Side-chain changes in a minibinder against a BadM/Rrf2 family regulator

The binder covered a mostly helical surface of a BadM/Rrf2 family transcriptional regulator from Desulfovibrionaceae. The patch combined a stretch near the target's C-terminus, where hydrophobic and basic side chains mix, with neighboring loops and a bit of strand. The binder was a 63-residue minibinder that presented two helices to it.

Target sequence: MQLTTRSRYGLRMLIDIALHGSERPVRIQDIAKRRNISVKYLEQLIRALKKAGFIHSKRGPKGGHILAMAPEDIRVGDVVRALEVRPELTECVGNPDACLIASDCVTRQIWARATASLFKELDAIHVSDLLVQARKSEILGLPCC

Starting binder: NIIKELIEITAGKLERLIDKLARLEALQWKDPKNKKKIQIKINAVKKRIEELHPIYMTLKKLQ

The two are predicted to dock like this:
């Protein structure tokens, strides 16, 4: 298992939409410029985030993207789950019955336990927490990691 | 050390305004009937932050 670029950029995209979308929908071109991410890649992230119900899209000249739910209701773990295809695709087919030997079963159990621990931590963090931290870091000149 | 105290006071004001902004944004999500009224309050808080931020930055340079 590893956190992909998709999860990192998807969270940055949600934070950007939340920071800049209170009055008007946020345009993909503006996100791309502010975050230095290609429009093509952002379009992939948008499709996943829309499917998961985190954002809405509006068409037309006043269009763009807005949050579909309150930032305090968006868990970081839920965003990661929506953006990750399968954390264990390379080791298992995603089917528990695909483990044909005992060492593969033990390895899968270790990965499953580590994955559960990771998501326990990520589910405790909400997008609202990240927004407050981002604003304080920017305005007070605090270093961001 | 007067400048250091002014920095701390101004930083405290900015932190309280940021926290107020977060509460107003959360309220706006939960009260769509008053979305426009709450937006006026959000904009007022943002304006206050914009007024205080350069003061804070100037004090930091004097340190």
């Amino acid at each position: 298992m590893q956190l992909t670029t998709r999860s990192r950029y998807g969270l940055r995209m949600l934070i950007d939409i939340a920071l800049h979308g209170s009055e008007r929908p946020v345009r993909i071109q503006d996100i791309a410029k502010r975050r230095n991410i290609s429009v093509k890649y952002l379009e992939q992230l948008i499709r996943a985030l829309k499917k998961a119900g985190f954002i809405h899209s509006k068409r037309g000249p006043k269009g763009g993207h807005i949050l579909a739910m309150a930032p305090e209701d968006i868990r970081v773990g839920d965003v990661v789950r929506a953006l990750e295809v399968r954390p264990e695709l390379t080791e298992c087919v995603g089917n528990p019955d695909a483990c044909l030997i005992a060492s593969d079963c033990v390895t899968r159990q270790i990965w499953a336990r580590a994955t559960a621990s990771l998501f326990k931590e990520l589910d405790a963090i909400h997008v609202s927490d990240l927004l407050v931290q981002a604003r304080k870091s920017e305005i007070l000149g605090l270093p961001c990691c | 050390n007067i400048i250091k105290e002014l920095i701390e006071i101004t930083a405290g004001k900015l932190e309280r305004l940021i926290d107020k902004l977060a509460r107003l944004e959360a309220l706006q999500w939960k009260d769509p009937k008053n979305k426009k009224k709450i937006q006026i309050k959000i904009n007022a808080v943002k304006k206050r932050i914009e007024e205080l931020h350069p003061i804070y930055m100037t004090l930091k340079k004097l340190q």

Every structure and every effect on binding described here was computed, and none was measured. Each design was made from the best one so far, the baseline, and compared with it. Changes always refer to the binder.

The first design carried I7T/K13E/D19E, all on helix 1. Ile7 and Lys13 had no lasting contact with the target, while Asp19 formed a salt bridge with target Lys136. It scored about level with the starting binder, which remained the baseline. Glu19 kept the salt bridge and added some packing on Lys136, and the other two positions stayed out of contact. Keeping the charge and lengthening the side chain apparently made little difference.

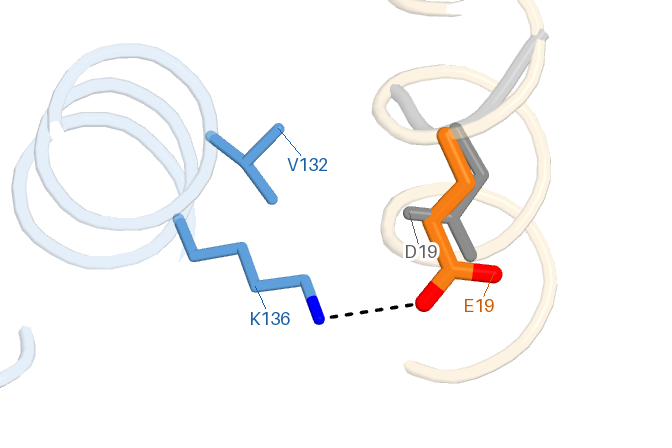
D19E beside target Val132 and Lys136, with the old side chain in gray, the new one in orange and target residues in blue. Here and below, any dashes link polar atoms that lie close in one sampled model; the discussion ignores those that don't recur across predictions.

N43R/H53R changed helix 2, where Asn43 grazed target Glu23, and His53 lay against target Ile139 and hydrogen bonded to its backbone. The pair was predicted to bind better and became the baseline. Arg43 packed on Glu23 and formed a salt bridge with it, while Arg53 kept the histidine's contacts. The binder's Lys46 also paired with Glu23, and its Gln39 and Ile49 reached target Ser22 and Ile139, respectively. Helix 2 seemed better seated overall, though neither arginine could be credited alone.

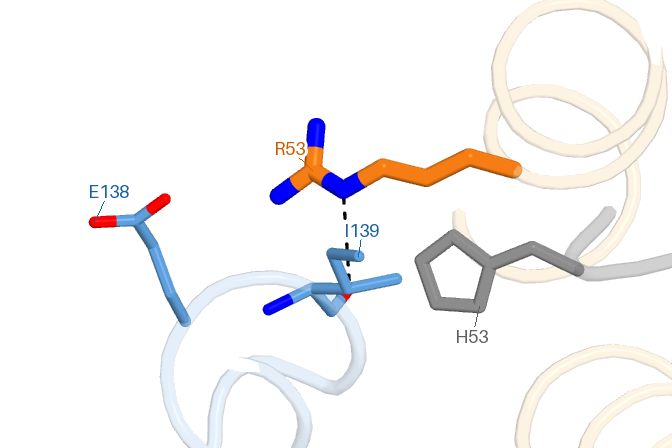
H53R with target Glu138 and Ile139.

Next came L6K/A11R/A22Y on helix 1. Leu6 had no steady contact, and Ala11 and Ala22 only brushed target Leu140 and Val132, respectively. This was computed to be strongly favorable, and all three changes were carried forward. Tyr22 spread across target Ser128, Leu131 and Val132, Arg11 packed on Leu140, and Lys6 made no contact. The ring probably covered hydrophobic surface that alanine was too small to reach. The gain came even though the binder's Asp19 lost its salt bridge.

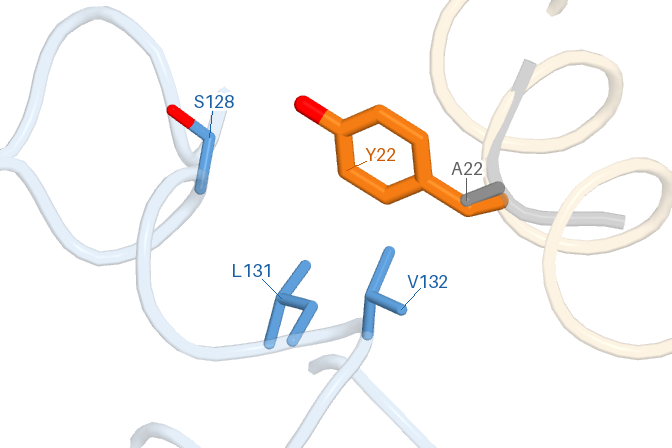
A22Y with target Ser128, Leu131 and Val132.

E15I/Y22A/R53H replaced Glu15, which rested on target Lys136, and returned Tyr22 and Arg53, with the contacts just described, to their starting identities. It scored below the baseline and was dropped. Ile15 packed on target Leu140 and His53 made the same contacts as arginine, but Ala22 gave up nearly all the tyrosine's packing. That loss was the likeliest cause, and the return of the Asp19 salt bridge did not make up for it.

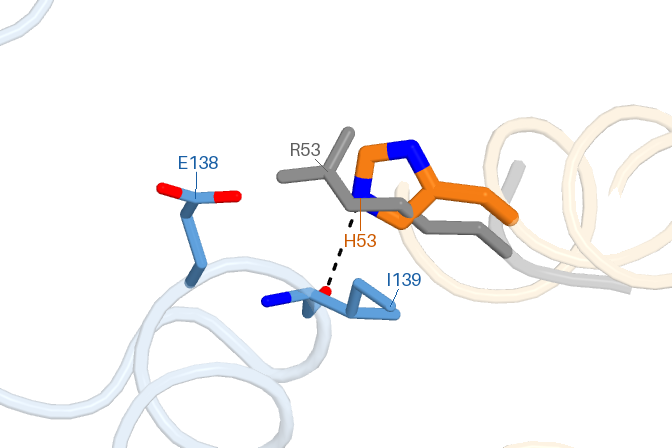
R53H with target Glu138 and Ile139.

In R43E/K46E/R53M, three basic residues on helix 2 were exchanged. Arg43 and Lys46 both paired with target Glu23, Lys46 also hydrogen bonded to target Ser22, and Arg53 held the backbone of target Ile139. The set was expected to reduce affinity sharply, so the baseline stood. No reliable bound arrangement emerged. Glutamates facing Glu23 would plausibly repel it, and methionine could not donate the side-chain hydrogen bond that histidine and arginine had supplied.

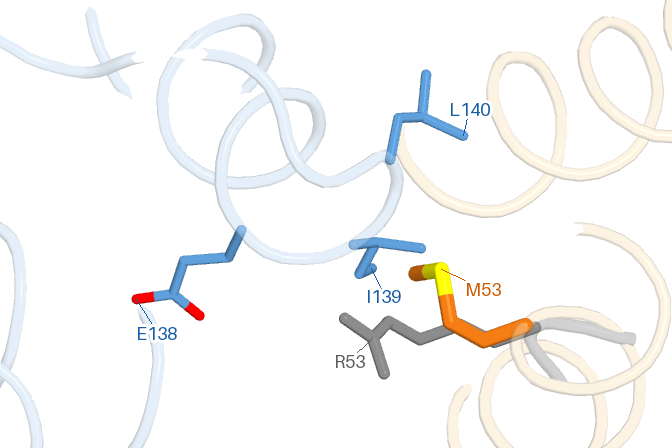
R53M, laid onto the baseline's pose, with target Glu138, Ile139 and Leu140.

L21K/Y22F/K46F involved Leu21, which lay against target Arg135, along with Tyr22 on its hydrophobic patch and Lys46 at the target's Ser22 and Glu23. The design was predicted to bind much worse and was not kept. Lys21 gained a salt bridge to Glu23 but put a positive charge beside Arg135. Phe46 packed on Glu23 without the lysine's polar bonds, and Phe22 kept target Leu131 and Val132 but lost Ser128. The binder's Glu25 also ended up near Glu23, so poorly matched charges may have been the main cost.

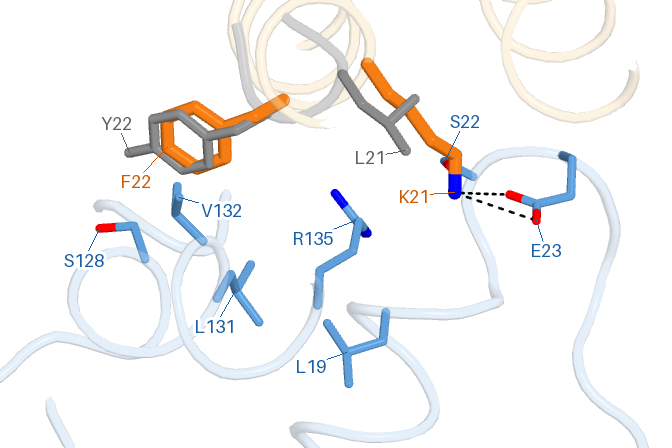
Y22F and L21K with target Leu19, Ser22, Glu23, Ser128, Leu131, Val132 and Arg135.

The design with E15R/R43L/K46R altered Glu15, next to target Lys136, and both binder partners of target Glu23. It scored far below the baseline and was set aside. The model could not place it with confidence, leaving only chemistry to reason from. Arg15 may have been repelled by Lys136, Leu43 offered Glu23 no polar group, and Arg46 kept the charge but in a bulkier form.

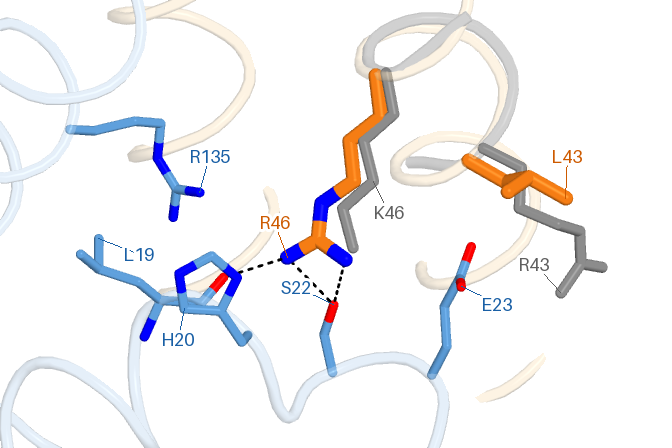
K46R and R43L with target Leu19, His20, Ser22, Glu23 and Arg135.

Y22S/W29L exchanged two aromatics on helix 1. Tyr22 covered target Ser128, Leu131 and Val132, and Trp29 lay across target Leu67, Met69, Ala70 and Pro71. This was computed to be very unfavorable, and both rings were retained. Ser22 of the binder only skimmed target Val132 and Arg135, while Leu29 left the tryptophan's site and just reached target Glu72. The smaller side chains probably left both surfaces poorly covered.

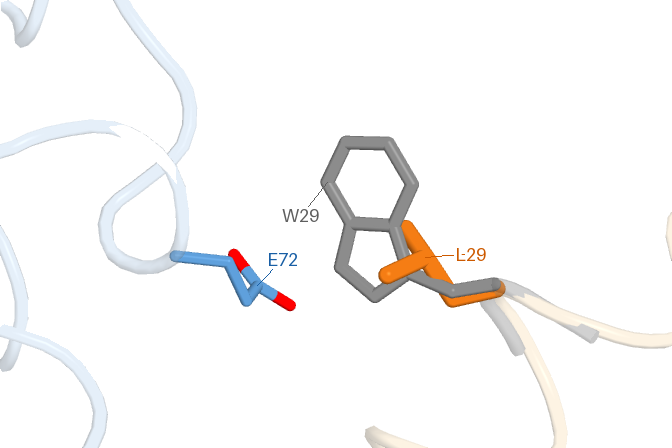
W29L with target Glu72, the old binder laid onto the new pose.

With D19L/A26S/R43N, the starting point was an Asp19 that by now only grazed target Val132 and Lys136, an Ala26 without steady contact, and Arg43 paired with target Glu23. The combination was expected to enhance affinity and became the baseline. The binder's Leu19 packed on Val132, Ser26 hydrogen bonded to target Glu72, and Asn43 hydrogen bonded to Glu23. Nearby, the binder's Gln39 settled against target Ser22 and Glu23. Leucine likely suited the valine better than an underused charge did, and serine supplied a donor that alanine lacked. The Arg43 salt bridge was evidently dispensable in this setting.

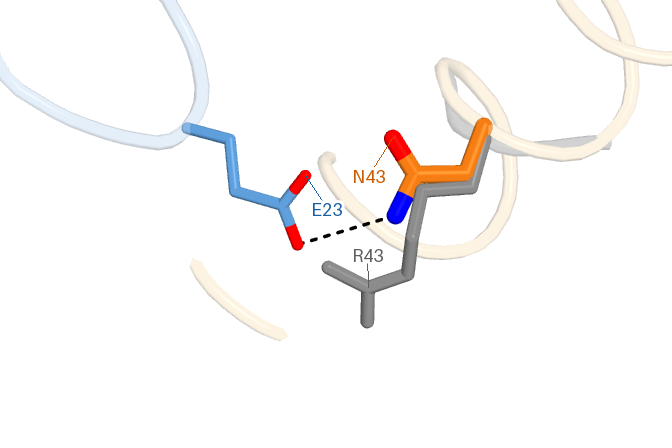
R43N with target Glu23.

R11M/I18Q followed. Arg11 was now only lightly touching target Leu140, whereas Ile18 nestled among target Arg135, Lys136 and Ile139. The pair was expected to hurt badly and was discarded. No dependable pose was found. Ile18 was the more embedded residue, so I would suspect the polar glutamine, in a spot lined by an isoleucine and the greasy stems of two basic side chains.

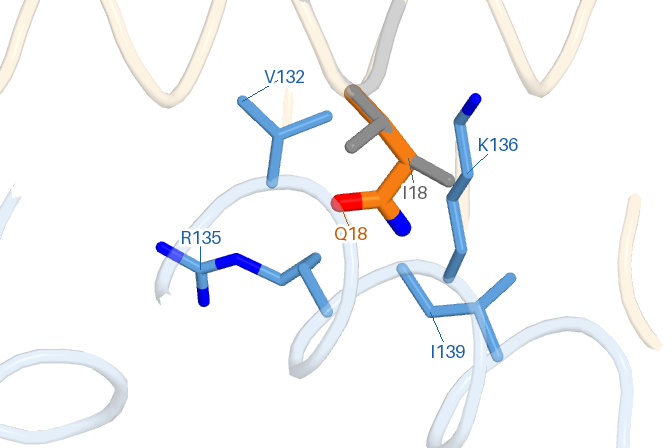
I18Q, laid onto the baseline's pose, with target Val132, Arg135, Lys136 and Ile139.

L14A/E25F/N43M touched three kinds of contact: Leu14 packing on target Ile139 and Leu140, the Glu25 salt bridge to target Arg135, and the Asn43 hydrogen bond to target Glu23. Predicted binding was much worse, and the baseline was unchanged. The modelled complex was too uncertain to read. Alanine would cover less surface, and neither phenylalanine nor methionine could replace the polar bonds, so any of the three might have contributed.

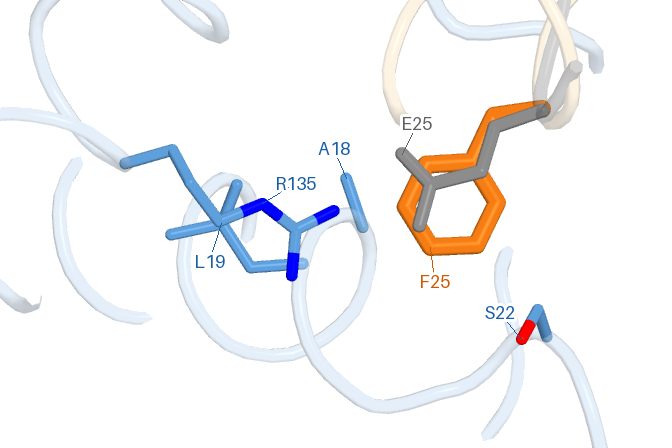
E25F, laid onto the baseline's pose, with target Ala18, Leu19, Ser22 and Arg135.

Another design, L14M/L21A/Y22M, varied the packing along helix 1. Leu14 sat on target Ile139 and Leu140, Leu21 on target Arg135, and Tyr22 on target Leu131 and Val132. It fell far below the baseline in score and went no further. Met14 kept only Leu140, Ala21 hardly reached Arg135, and Met22 retained both of the tyrosine's partners. All the replacements were nonpolar, which suggested that size and shape mattered as well as hydrophobicity.

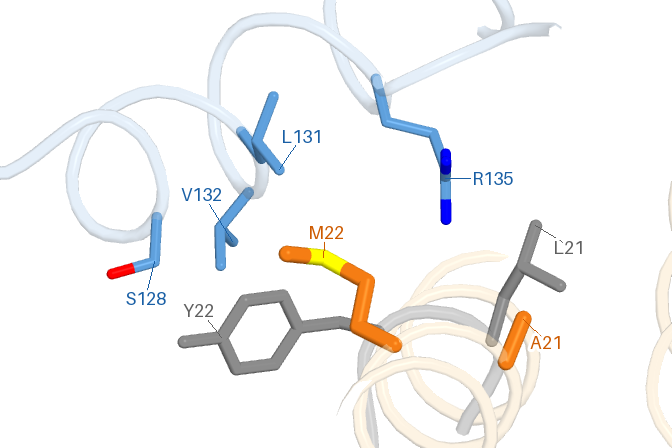
Y22M and L21A with target Ser128, Leu131, Val132 and Arg135.

L21F/E25S centered on target Arg135, which Leu21 packed against and Glu25 paired with. These changes were computed to be highly unfavorable and were not adopted. There was no trustworthy pose to inspect. Serine is short and uncharged, so it could not have kept the salt bridge, and phenylalanine may have been too bulky for the leucine's place.

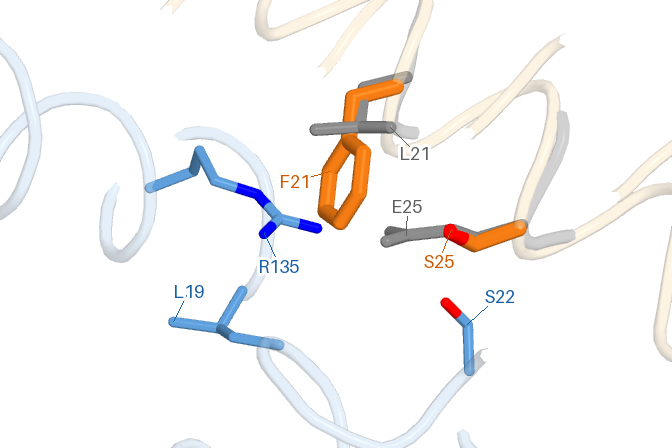
L21F and E25S, laid onto the baseline's pose, with target Leu19, Ser22 and Arg135.

For E15F/E25F/Y56L, the original contacts were Glu15 with target Lys136, Glu25 with target Arg135, and Tyr56, on helix 2, with target Leu140. A large drop in affinity was predicted, so the baseline was kept. The binder's placement was again uncertain. Removing two acids from a basic stretch of the target probably weakened the charge match, and leucine may have had too little reach at position 56.

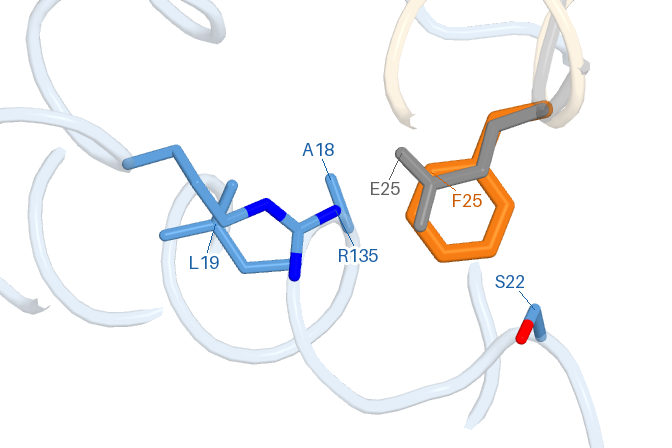
E25F, laid onto the baseline's pose, with target Ala18, Leu19, Ser22 and Arg135.

E25P/N43K replaced the salt bridge partner of target Arg135 and the hydrogen bond partner of target Glu23. The design was expected to bind far worse and was left behind. It gave no convincing complex. Proline both removes the charge and tends to disrupt a helix. Since position 43 had earlier accommodated arginine, proline looked more suspect than lysine.

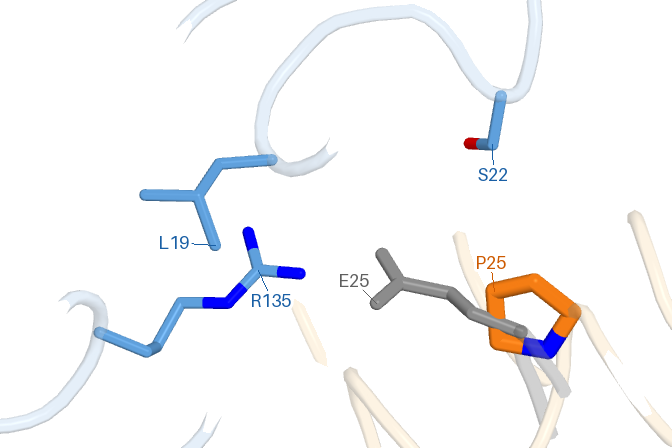
E25P, laid onto the baseline's pose, with target Leu19, Ser22 and Arg135.

W29H/M57V changed Trp29, on target Leu67, Met69, Ala70 and Pro71, and Met57, which brushed target Ile139 and Leu140. It scored a long way below the baseline and was not taken up. His29 made only a glancing contact with Ala70, Val57 had no steady contact, and the binder's Gln39 lost its hold on target Ser22. Like leucine before it, histidine seemed too small to span the tryptophan's site.

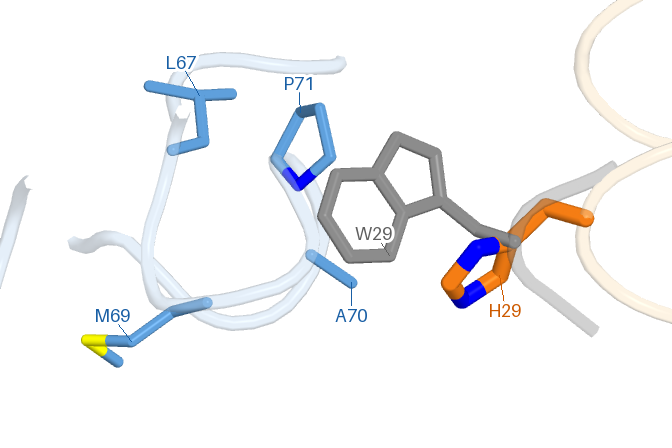
W29H with target Leu67, Met69, Ala70 and Pro71.

The best design overall was therefore the one produced by D19L/A26S/R43N. It differed from the start by L6K/A11R/D19L/A22Y/A26S/H53R, position 43 having returned to asparagine. It was predicted to bind far better than the starting binder, with a confidently modelled interface.

Best binder: NIIKEKIEITRGKLERLILKLYRLESLQWKDPKNKKKIQIKINAVKKRIEELRPIYMTLKKLQ

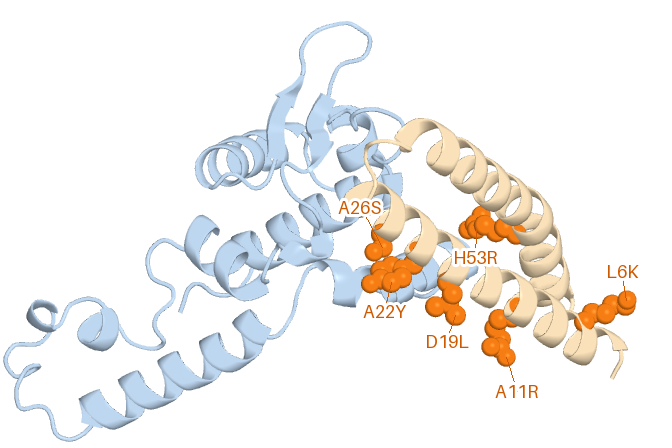
The whole final complex, with the target in pale blue, the binder in pale orange and side chains that differ from the start as orange spheres.

Since every design combined changes, the lessons for single positions remain inferences. The predictions favored a well-filled hydrophobic face on binder helix 1: Leu14 and Ile18 around target Ile139, Leu19 and a large ring such as Tyr22 at target Val132, Leu21 against target Arg135, and Trp29 across the target's Leu67 to Pro71 segment. On helix 2, the best design placed Ile49 and Tyr56 against target Ile139 and Leu140, with a donor, Arg53, at the Ile139 backbone.

Among polar contacts, the predictions favored an acid at binder position 25 for target Arg135, Glu15 beside target Lys136, a small donor at 26 for target Glu72, and polar residues at 39 and 43 for target Ser22 and Glu23. Designs replacing Lys46 all scored far lower, although in the best design it sat near the like-charged Arg135, so its role was unclear. The predictions argued against shrinking the aromatics, making the packing positions polar, facing target Glu23 with acids or target Arg135 and Lys136 with more bases, and putting proline in helix 1.